# Minibinder design against a PaaI family thioesterase

The starting design is a 67-residue minibinder that lays two helices against a PaaI family thioesterase from Rhizobium sp. TH135.

Target sequence: MADLLPFELQPPILGQITLTASPTDDFHNLVGTVHGGWIMTMLDTAMALAAQTTLAAGEACMSHETSAKFVKPVRSNAGPVTITGRVISRGRSLITLDGQVQDQNGKLLAHGTSTCVVMAV

Starting design: SDKQELLLELLLIFQAMQRAMRFFARLMKRAGGGDEEDEEEVKEALQAIQRMQREFQEMFQEFVEAD

Modelled complex:
């Protein structure tokens, strides 16, 4: 049996990723609000995957810095959230990204930024 | 659906690459000492990343065909 993923990936486009997730039945939600680590993981995943879509054959990237700002609590039973990751710029060796977590009504719950370093592989 | 399976495969390869990249980063911190075992592990990790990157790009191209 395949492992269950905590989110679903929407069809990606170059430099832009959309994930959907329902923060229910996650063991991180013991007190009714979603653990900040889960939110940070979702943002980092969306941004890193967005960076990945811009890499050529023979390139890889490593996250150099990731940060997030938590705007509002994410309730564990509030329904699905949308996590987006977007490449802001891609230079020769550095990719700059932002991301957001939004509720069903488009209300911002969290946002973040990340940088990734491109390396030859 | 076939599309959903492809999306899942893409995500699984990405997650495997993320794990491999983290492992590679840890190896690079240790490898400064010139240990042959560390150097071989670095080479193996890099080769795994290269293979997964090719697989990722091949699968991703189905979603972003020529504009």
């Amino acid at each position: 049996m395949a492992d269950l993923l905590p989110f679903e990936l929407q069809p990606p486009i170059l430099g832009q990723i959309t994930l959907t997730a329902s923060p229910t039945d996650d063991f991180h939600n013991l007190v009714g609000t979603v653990h900040g680590g889960w939110i940070m993981t979702m943002l980092d995943t969306a941004m890193a995957l967005a960076a990945q879509t811009t890499l050529a054959a023979g390139e890889a990237c490593m996250s150099h810095e990731t940060s997030a700002k938590f705007v509002k609590p994410v309730r564990s039973n509030a329904g699905p959230v949308t996590i987006t990751g977007r490449v802001i710029s891609r230079g020769r060796s550095l990719i700059t990204l932002d991301g957001q977590v939004q509720d069903q009504n488009g209300k911002l719950l969290a946002h973040g930024t990340s940088t990734c370093v491109v390396m030859a592989v | 659906s076939d599309k959903q399976e492809l999306l899942l495969e893409l995500l699984l390869i990405f997650q495997a690459m993320q794990r491999a990249m983290r492992f590679f980063a840890r190896l690079m911190k240790r490898a400064g000492g010139g240990d042959e075992e560390d150097e071989e592990e670095v080479k193996e990790a890099l080769q795994a990343i290269q293979r997964m990157q090719r697989e990722f790009q091949e699968m991703f191209q189905e979603f972003v065909e020529a504009d």

On binder helix 1, L7, L8, L10 and L11 meet the target's N-terminal loop, F14 sits against target A48, L49 and Q52, and M21 and F24 reach the strands around target M62. On helix 2, F56 and F60 cover a mostly nonpolar patch, while Q50, Q53 and Q57 supply hydrogen bonds.

All structures and binding effects here are computed, with no experimental test. Each mutant is built on the best design so far, called the template, and every change is in the binder.

Mutant 1. Q changes to N at position 57 and V to E at position 64. Q57 hydrogen-bonds to the backbone of target Q52 and L55; V64 has no lasting contact. Predicted affinity falls sharply relative to the template. The model cannot place the binder reliably, and either the shorter amide or the new charge could be responsible.

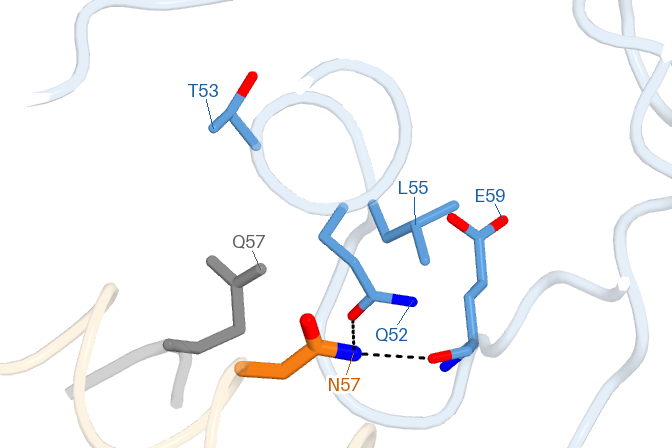
Q to N at position 57, with the old side chain gray, the new one orange, and target Q52, T53, L55 and E59 blue. Dashes in these pictures mark polar contacts in a single prediction; the text goes by what most predictions agree on, which may be fewer bonds.

Mutant 2. F changes to E at position 63 and V to L at position 64. Only F63 has a steady partner, target P12. Against the template, modelled binding is far weaker. No dependable arrangement emerges, possibly because glutamate cannot replace an aromatic ring lying against proline, though neither change is tested alone.

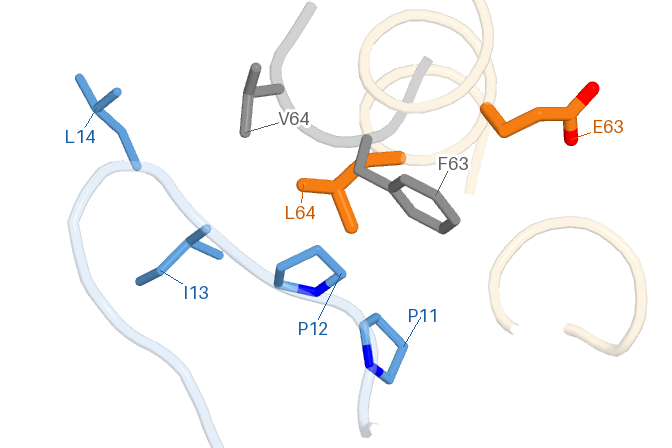
F to E at position 63 and V to L at 64, overlaid on the earlier pose, with target P11, P12, I13 and L14.

Mutant 3. L changes to M at position 10, where leucine rests on target P12. Engineered into the template, the change is predicted to tighten binding, and it is carried forward. M10 only grazes target L9 and P12, but binder M21 gains contact with target M119. The benefit may come from a small shift in seating.

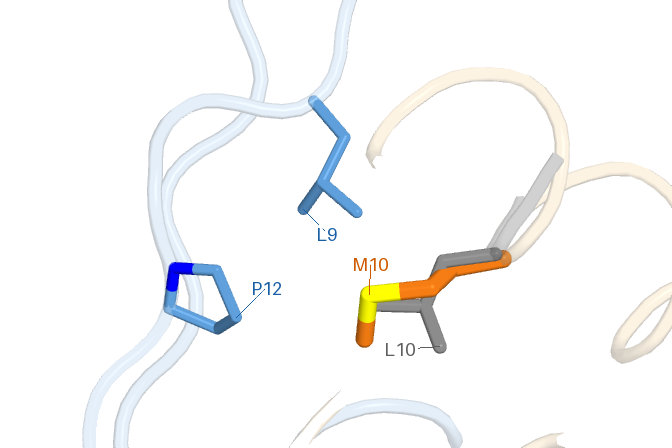
L to M at position 10, with target L9 and P12.

Mutant 4. D changes to Q at position 67, the binder's last residue, which has no regular target contact. Relative to the template, the computed interaction is about as strong, and the change is not kept. Q67 also stays free, so this charge probably matters little.

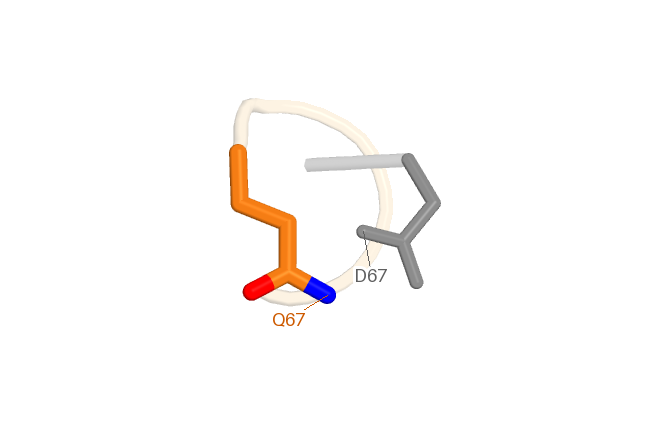
D to Q at position 67, with the old binder overlaid on the new pose and no target residue close enough to draw.

Mutant 5. M changes to R at position 21, F to M at 56 and F to Q at 63. M21 touches target A60, M62 and M119; F56 touches target L49, Q52 and T53; F63 touches target P11 and P12. Under these changes, predicted binding is much worse. The binder's placement becomes uncertain, plausibly because several nonpolar contacts are disturbed together.

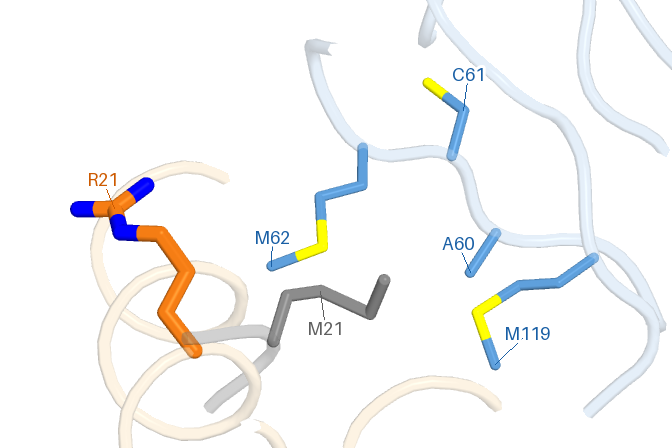
M to R at position 21, overlaid on the earlier pose, with target A60, C61, M62 and M119.

Mutant 6. F changes to W at position 24, which leans on target M119. The model suggests that affinity stays about where it was, and the template stands. W24 reaches target M62 as well as M119, so the larger ring apparently fits without adding much.

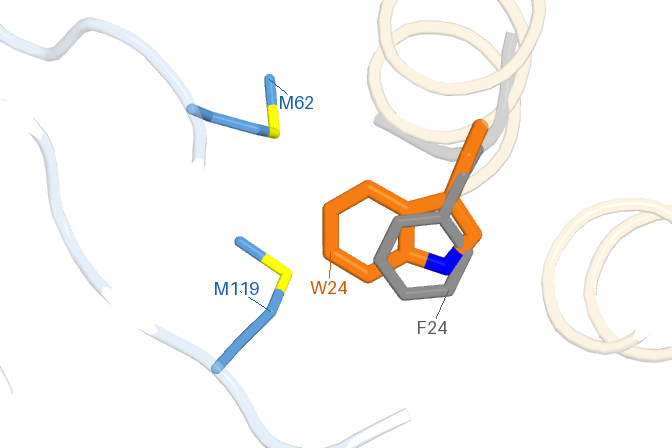
F to W at position 24, with target M62 and M119.

Mutant 7. F changes to M at position 56 alone, replacing the ring that covers target L49, Q52 and T53. Computed affinity is greatly decreased relative to the template. No reliable complex results. Since methionine is also hydrophobic, this stretch of target helix probably needs the broad, rigid shape of phenylalanine. This change could by itself account for mutant 5.

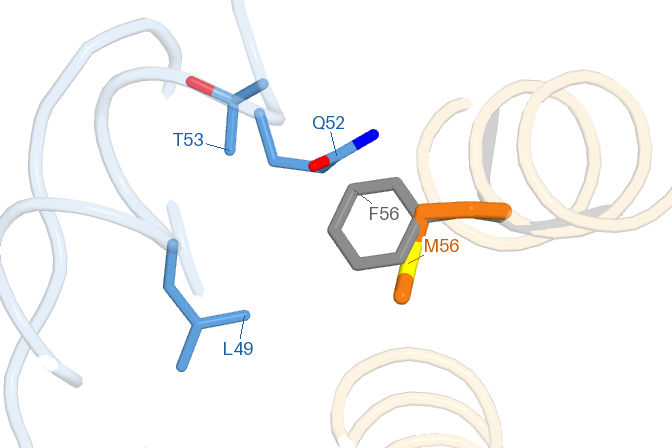
F to M at position 56, overlaid on the earlier pose, with target L49, Q52 and T53.

Mutant 8. L changes to F at position 11 and L to Q at 12. L11 nestles among target L5, F7 and L9, while L12 brushes target L5. Compared with the template, binding is expected to be far weaker. F11 keeps target L5 and F7 but trades L9 for T45, and Q12 skims target D3. The ring may be too bulky for the loop, although the polar change could also contribute.

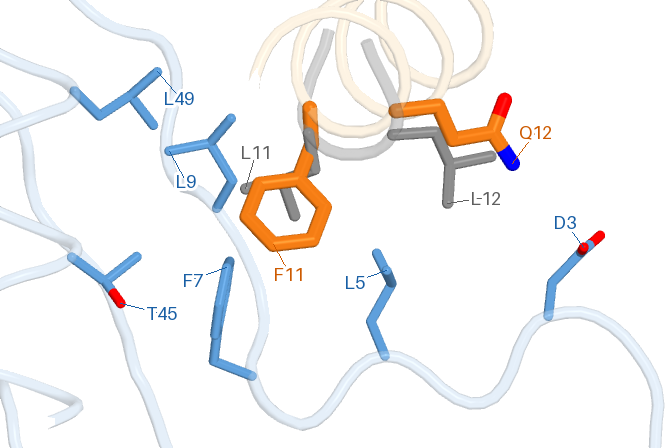
L to F at position 11 and L to Q at 12, with target D3, L5, F7, L9, T45 and L49.

Mutant 9. L changes to K at position 46 and Q to N at 57. L46 touches target V121, and Q57 hydrogen-bonds to the backbone of target Q52 and L55. Built into the template, the pair tightens modelled binding, and both are carried forward. K46 lightly touches target A120 and V121, and N57 keeps only the bond to target L55. These contacts do not explain the gain. Asparagine is evidently acceptable here, which shifts suspicion in mutant 1 toward E64.

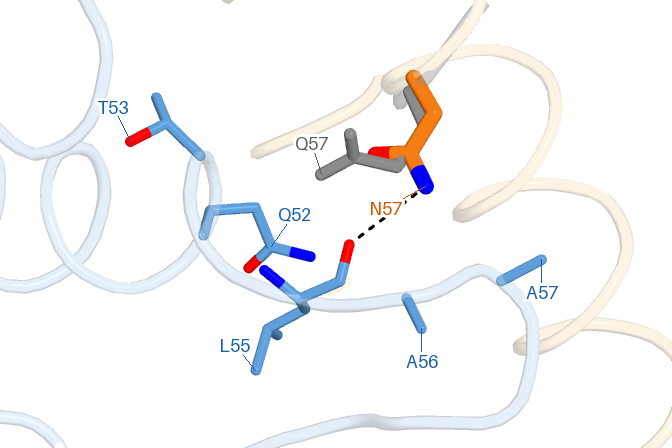
Q to N at position 57, with target Q52, T53, L55, A56 and A57.

Mutant 10. M changes to L at position 21, Q to M at 50 and F to M at 60. M21 meets target A60, M62 and M119; Q50 hydrogen-bonds to the backbone of target V121; F60 covers target P12, I13, L14 and T53. Relative to the template, the predicted interaction is neither clearly stronger nor weaker, so none is kept. L21 makes only light contact, M50 lies on target G58 and V121 without the bond, and M60 retains the ring's partners. New contacts elsewhere, including a bond from binder Q53 to the backbone of target Q52, may offset the losses.

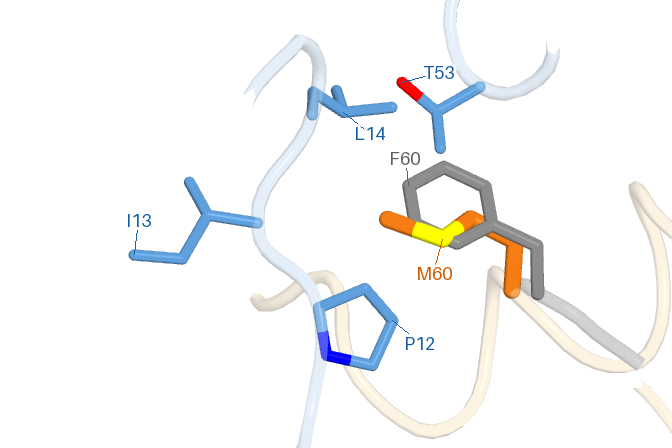
F to M at position 60, with target P12, I13, L14 and T53.

Mutant 11. L changes to M at position 12 and F to Y at 60. L12 rests on target L5, and F60 on target P12, I13, L14 and T53. With these changes, computed binding is much worse. The model finds no convincing placement. Burying tyrosine's hydroxyl in a largely nonpolar site may be costly, but an effect of M12 cannot be excluded.

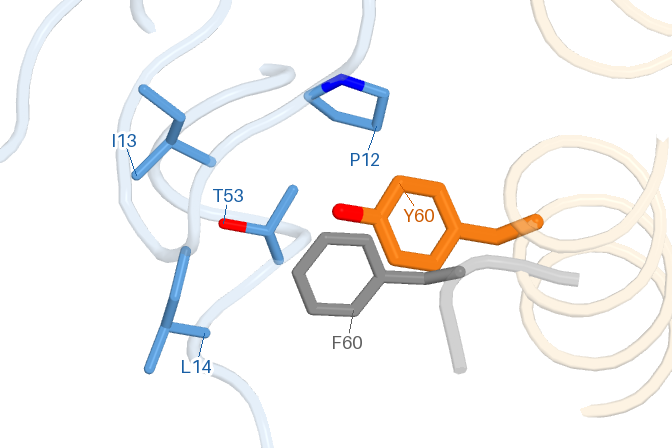
F to Y at position 60, with target P12, I13, L14 and T53.

Mutant 12. L changes to E at position 11 and F to R at 56. L11 contacts target L5 and F7; F56 contacts target L49, Q52 and T53. The model suggests that affinity ends up far lower than before. The binder has no well-defined position, probably because both changes put charge against hydrophobic surface.

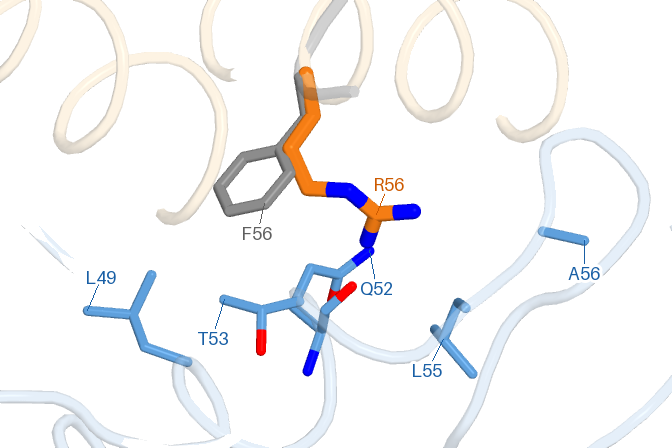
F to R at position 56, overlaid on the earlier pose, with target L49, Q52, T53, L55 and A56.

Mutant 13. L changes to R at position 12, M to V at 21 and Q to R at 50. L12 touches target L5, M21 spans target A60, M62 and M119, and Q50 bonds to the backbone of target V121. Predicted affinity increases relative to the template, and all three are carried forward. R12 grazes target A2, V21 sits on target M62, and R50 keeps the backbone bond while lying against target A57. Binder Q53 gains a bond to the backbone of target Q52. Arginine's reach may help at position 50, but no change is isolated.

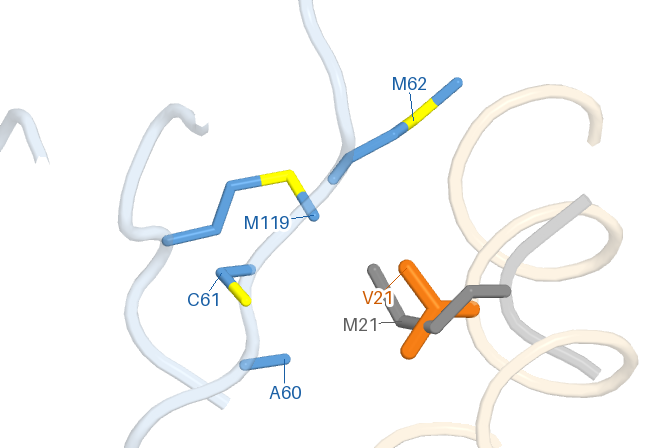
M to V at position 21, with target A60, C61, M62 and M119.

Mutant 14. L changes to M at position 11, F to Y at 24 and F to N at 56. L11 now touches target F7 and L9, F24 target V121, and F56 target L49, Q52 and T53. Against the template, modelled binding is far weaker. The complex is poorly defined, and mutant 7 suggests that losing the F56 ring is enough to cause this.

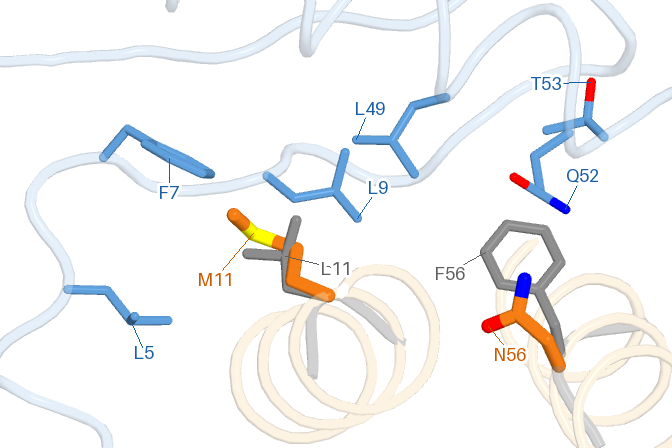
L to M at position 11 and F to N at 56, overlaid on the earlier pose, with target L5, F7, L9, L49, Q52 and T53.

Mutant 15. M changes to N at position 17, R to A at 26 and M to Q at 28. Only M17 has a consistent partner, target Q52. Introduced into the template, these changes roughly preserve predicted binding and are not kept. N17 hydrogen-bonds to target Q52, perhaps compensating for lost packing, while A26 and Q28 remain unengaged.

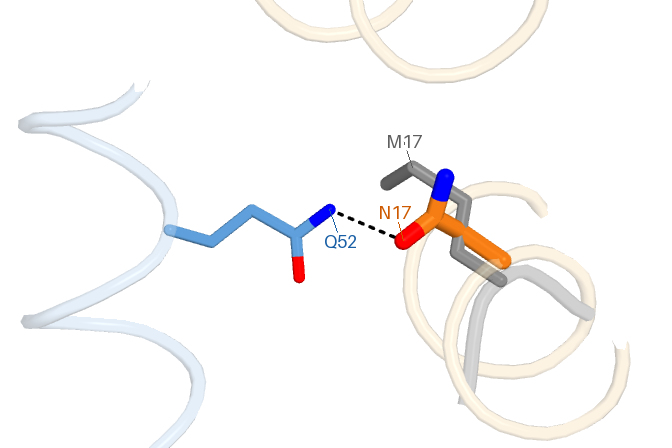
M to N at position 17, with target Q52.

Mutant 16. F changes to L at position 24, which lies against target V121. Relative to the template, the computed interaction is about equal, so phenylalanine stays. Binder L24 and M28 now meet target M119, while binder A25 loses target M62. This edge of the interface seems able to exchange one nonpolar contact for another.

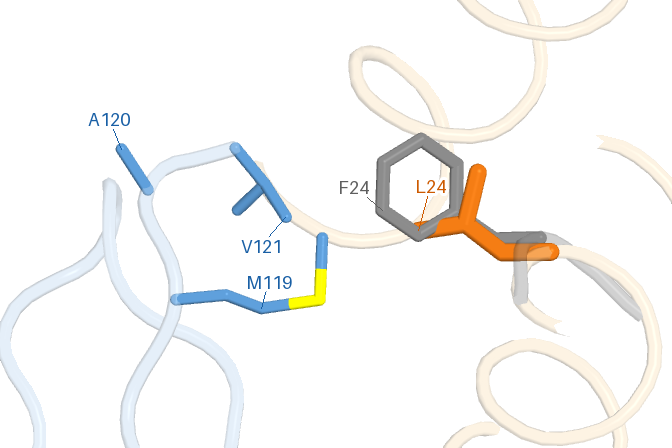
F to L at position 24, with target M119, A120 and V121.

Mutant 17. V changes to M at position 21, R to L at 50 and R to F at 54. V21 touches target M62, R50 touches target A57 and bonds to the backbone of target V121, and R54 skims target A57. Under these changes, binding is predicted to be much worse. M21 regains its earlier partners, L50 touches target V121 without bonding, and F54 finds no stable contact. Binder Q53 switches its backbone bond from target Q52 to E59 and leaves target L55. Since M21 served in earlier templates, losing the arginines is the likelier cause.

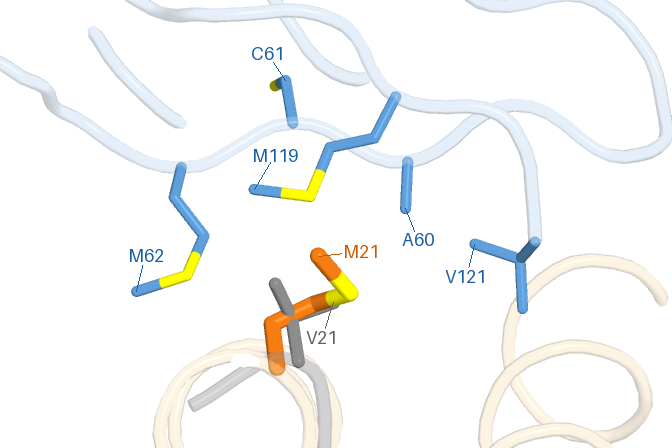
V to M at position 21, with target A60, C61, M62, M119 and V121.

The best design overall is mutant 13, which carries M10, R12, V21, K46, R50 and N57. It is predicted to bind far better than the starting design, and its interface is modelled with confidence.

Final design: SDKQELLLEMLRIFQAMQRAVRFFARLMKRAGGGDEEDEEEVKEAKQAIRRMQREFNEMFQEFVEAD

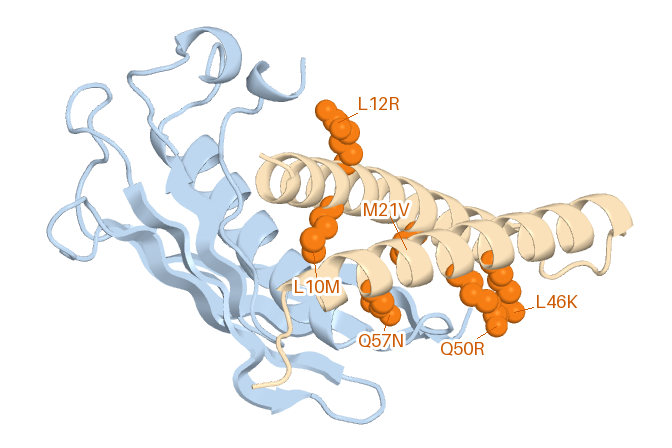
The whole final complex, with the target pale blue, the binder pale orange, and side chains that differ from the start as orange spheres.

The predictions favor a hydrophobic core, most clearly phenylalanine at binder position 56 against target L49, Q52 and T53. They also favor leucine at 11, phenylalanine or methionine at 60, and phenylalanine at 63 along the target's N-terminal loop, though that evidence comes from combined changes. Binder L7 and F14 contribute packing but are never varied.

Beside this core, the favored design hydrogen-bonds to the target backbone through R50, Q53 and N57 and keeps a nonpolar residue at 21. Position 24 accepts hydrophobic side chains of different sizes, and 17 and 67 appear tolerant. The predictions argue against replacing F56 and, less certainly, against charge at 11, 21, 63 or 64, a ring at 11, tyrosine at 60, or making both 50 and 54 hydrophobic.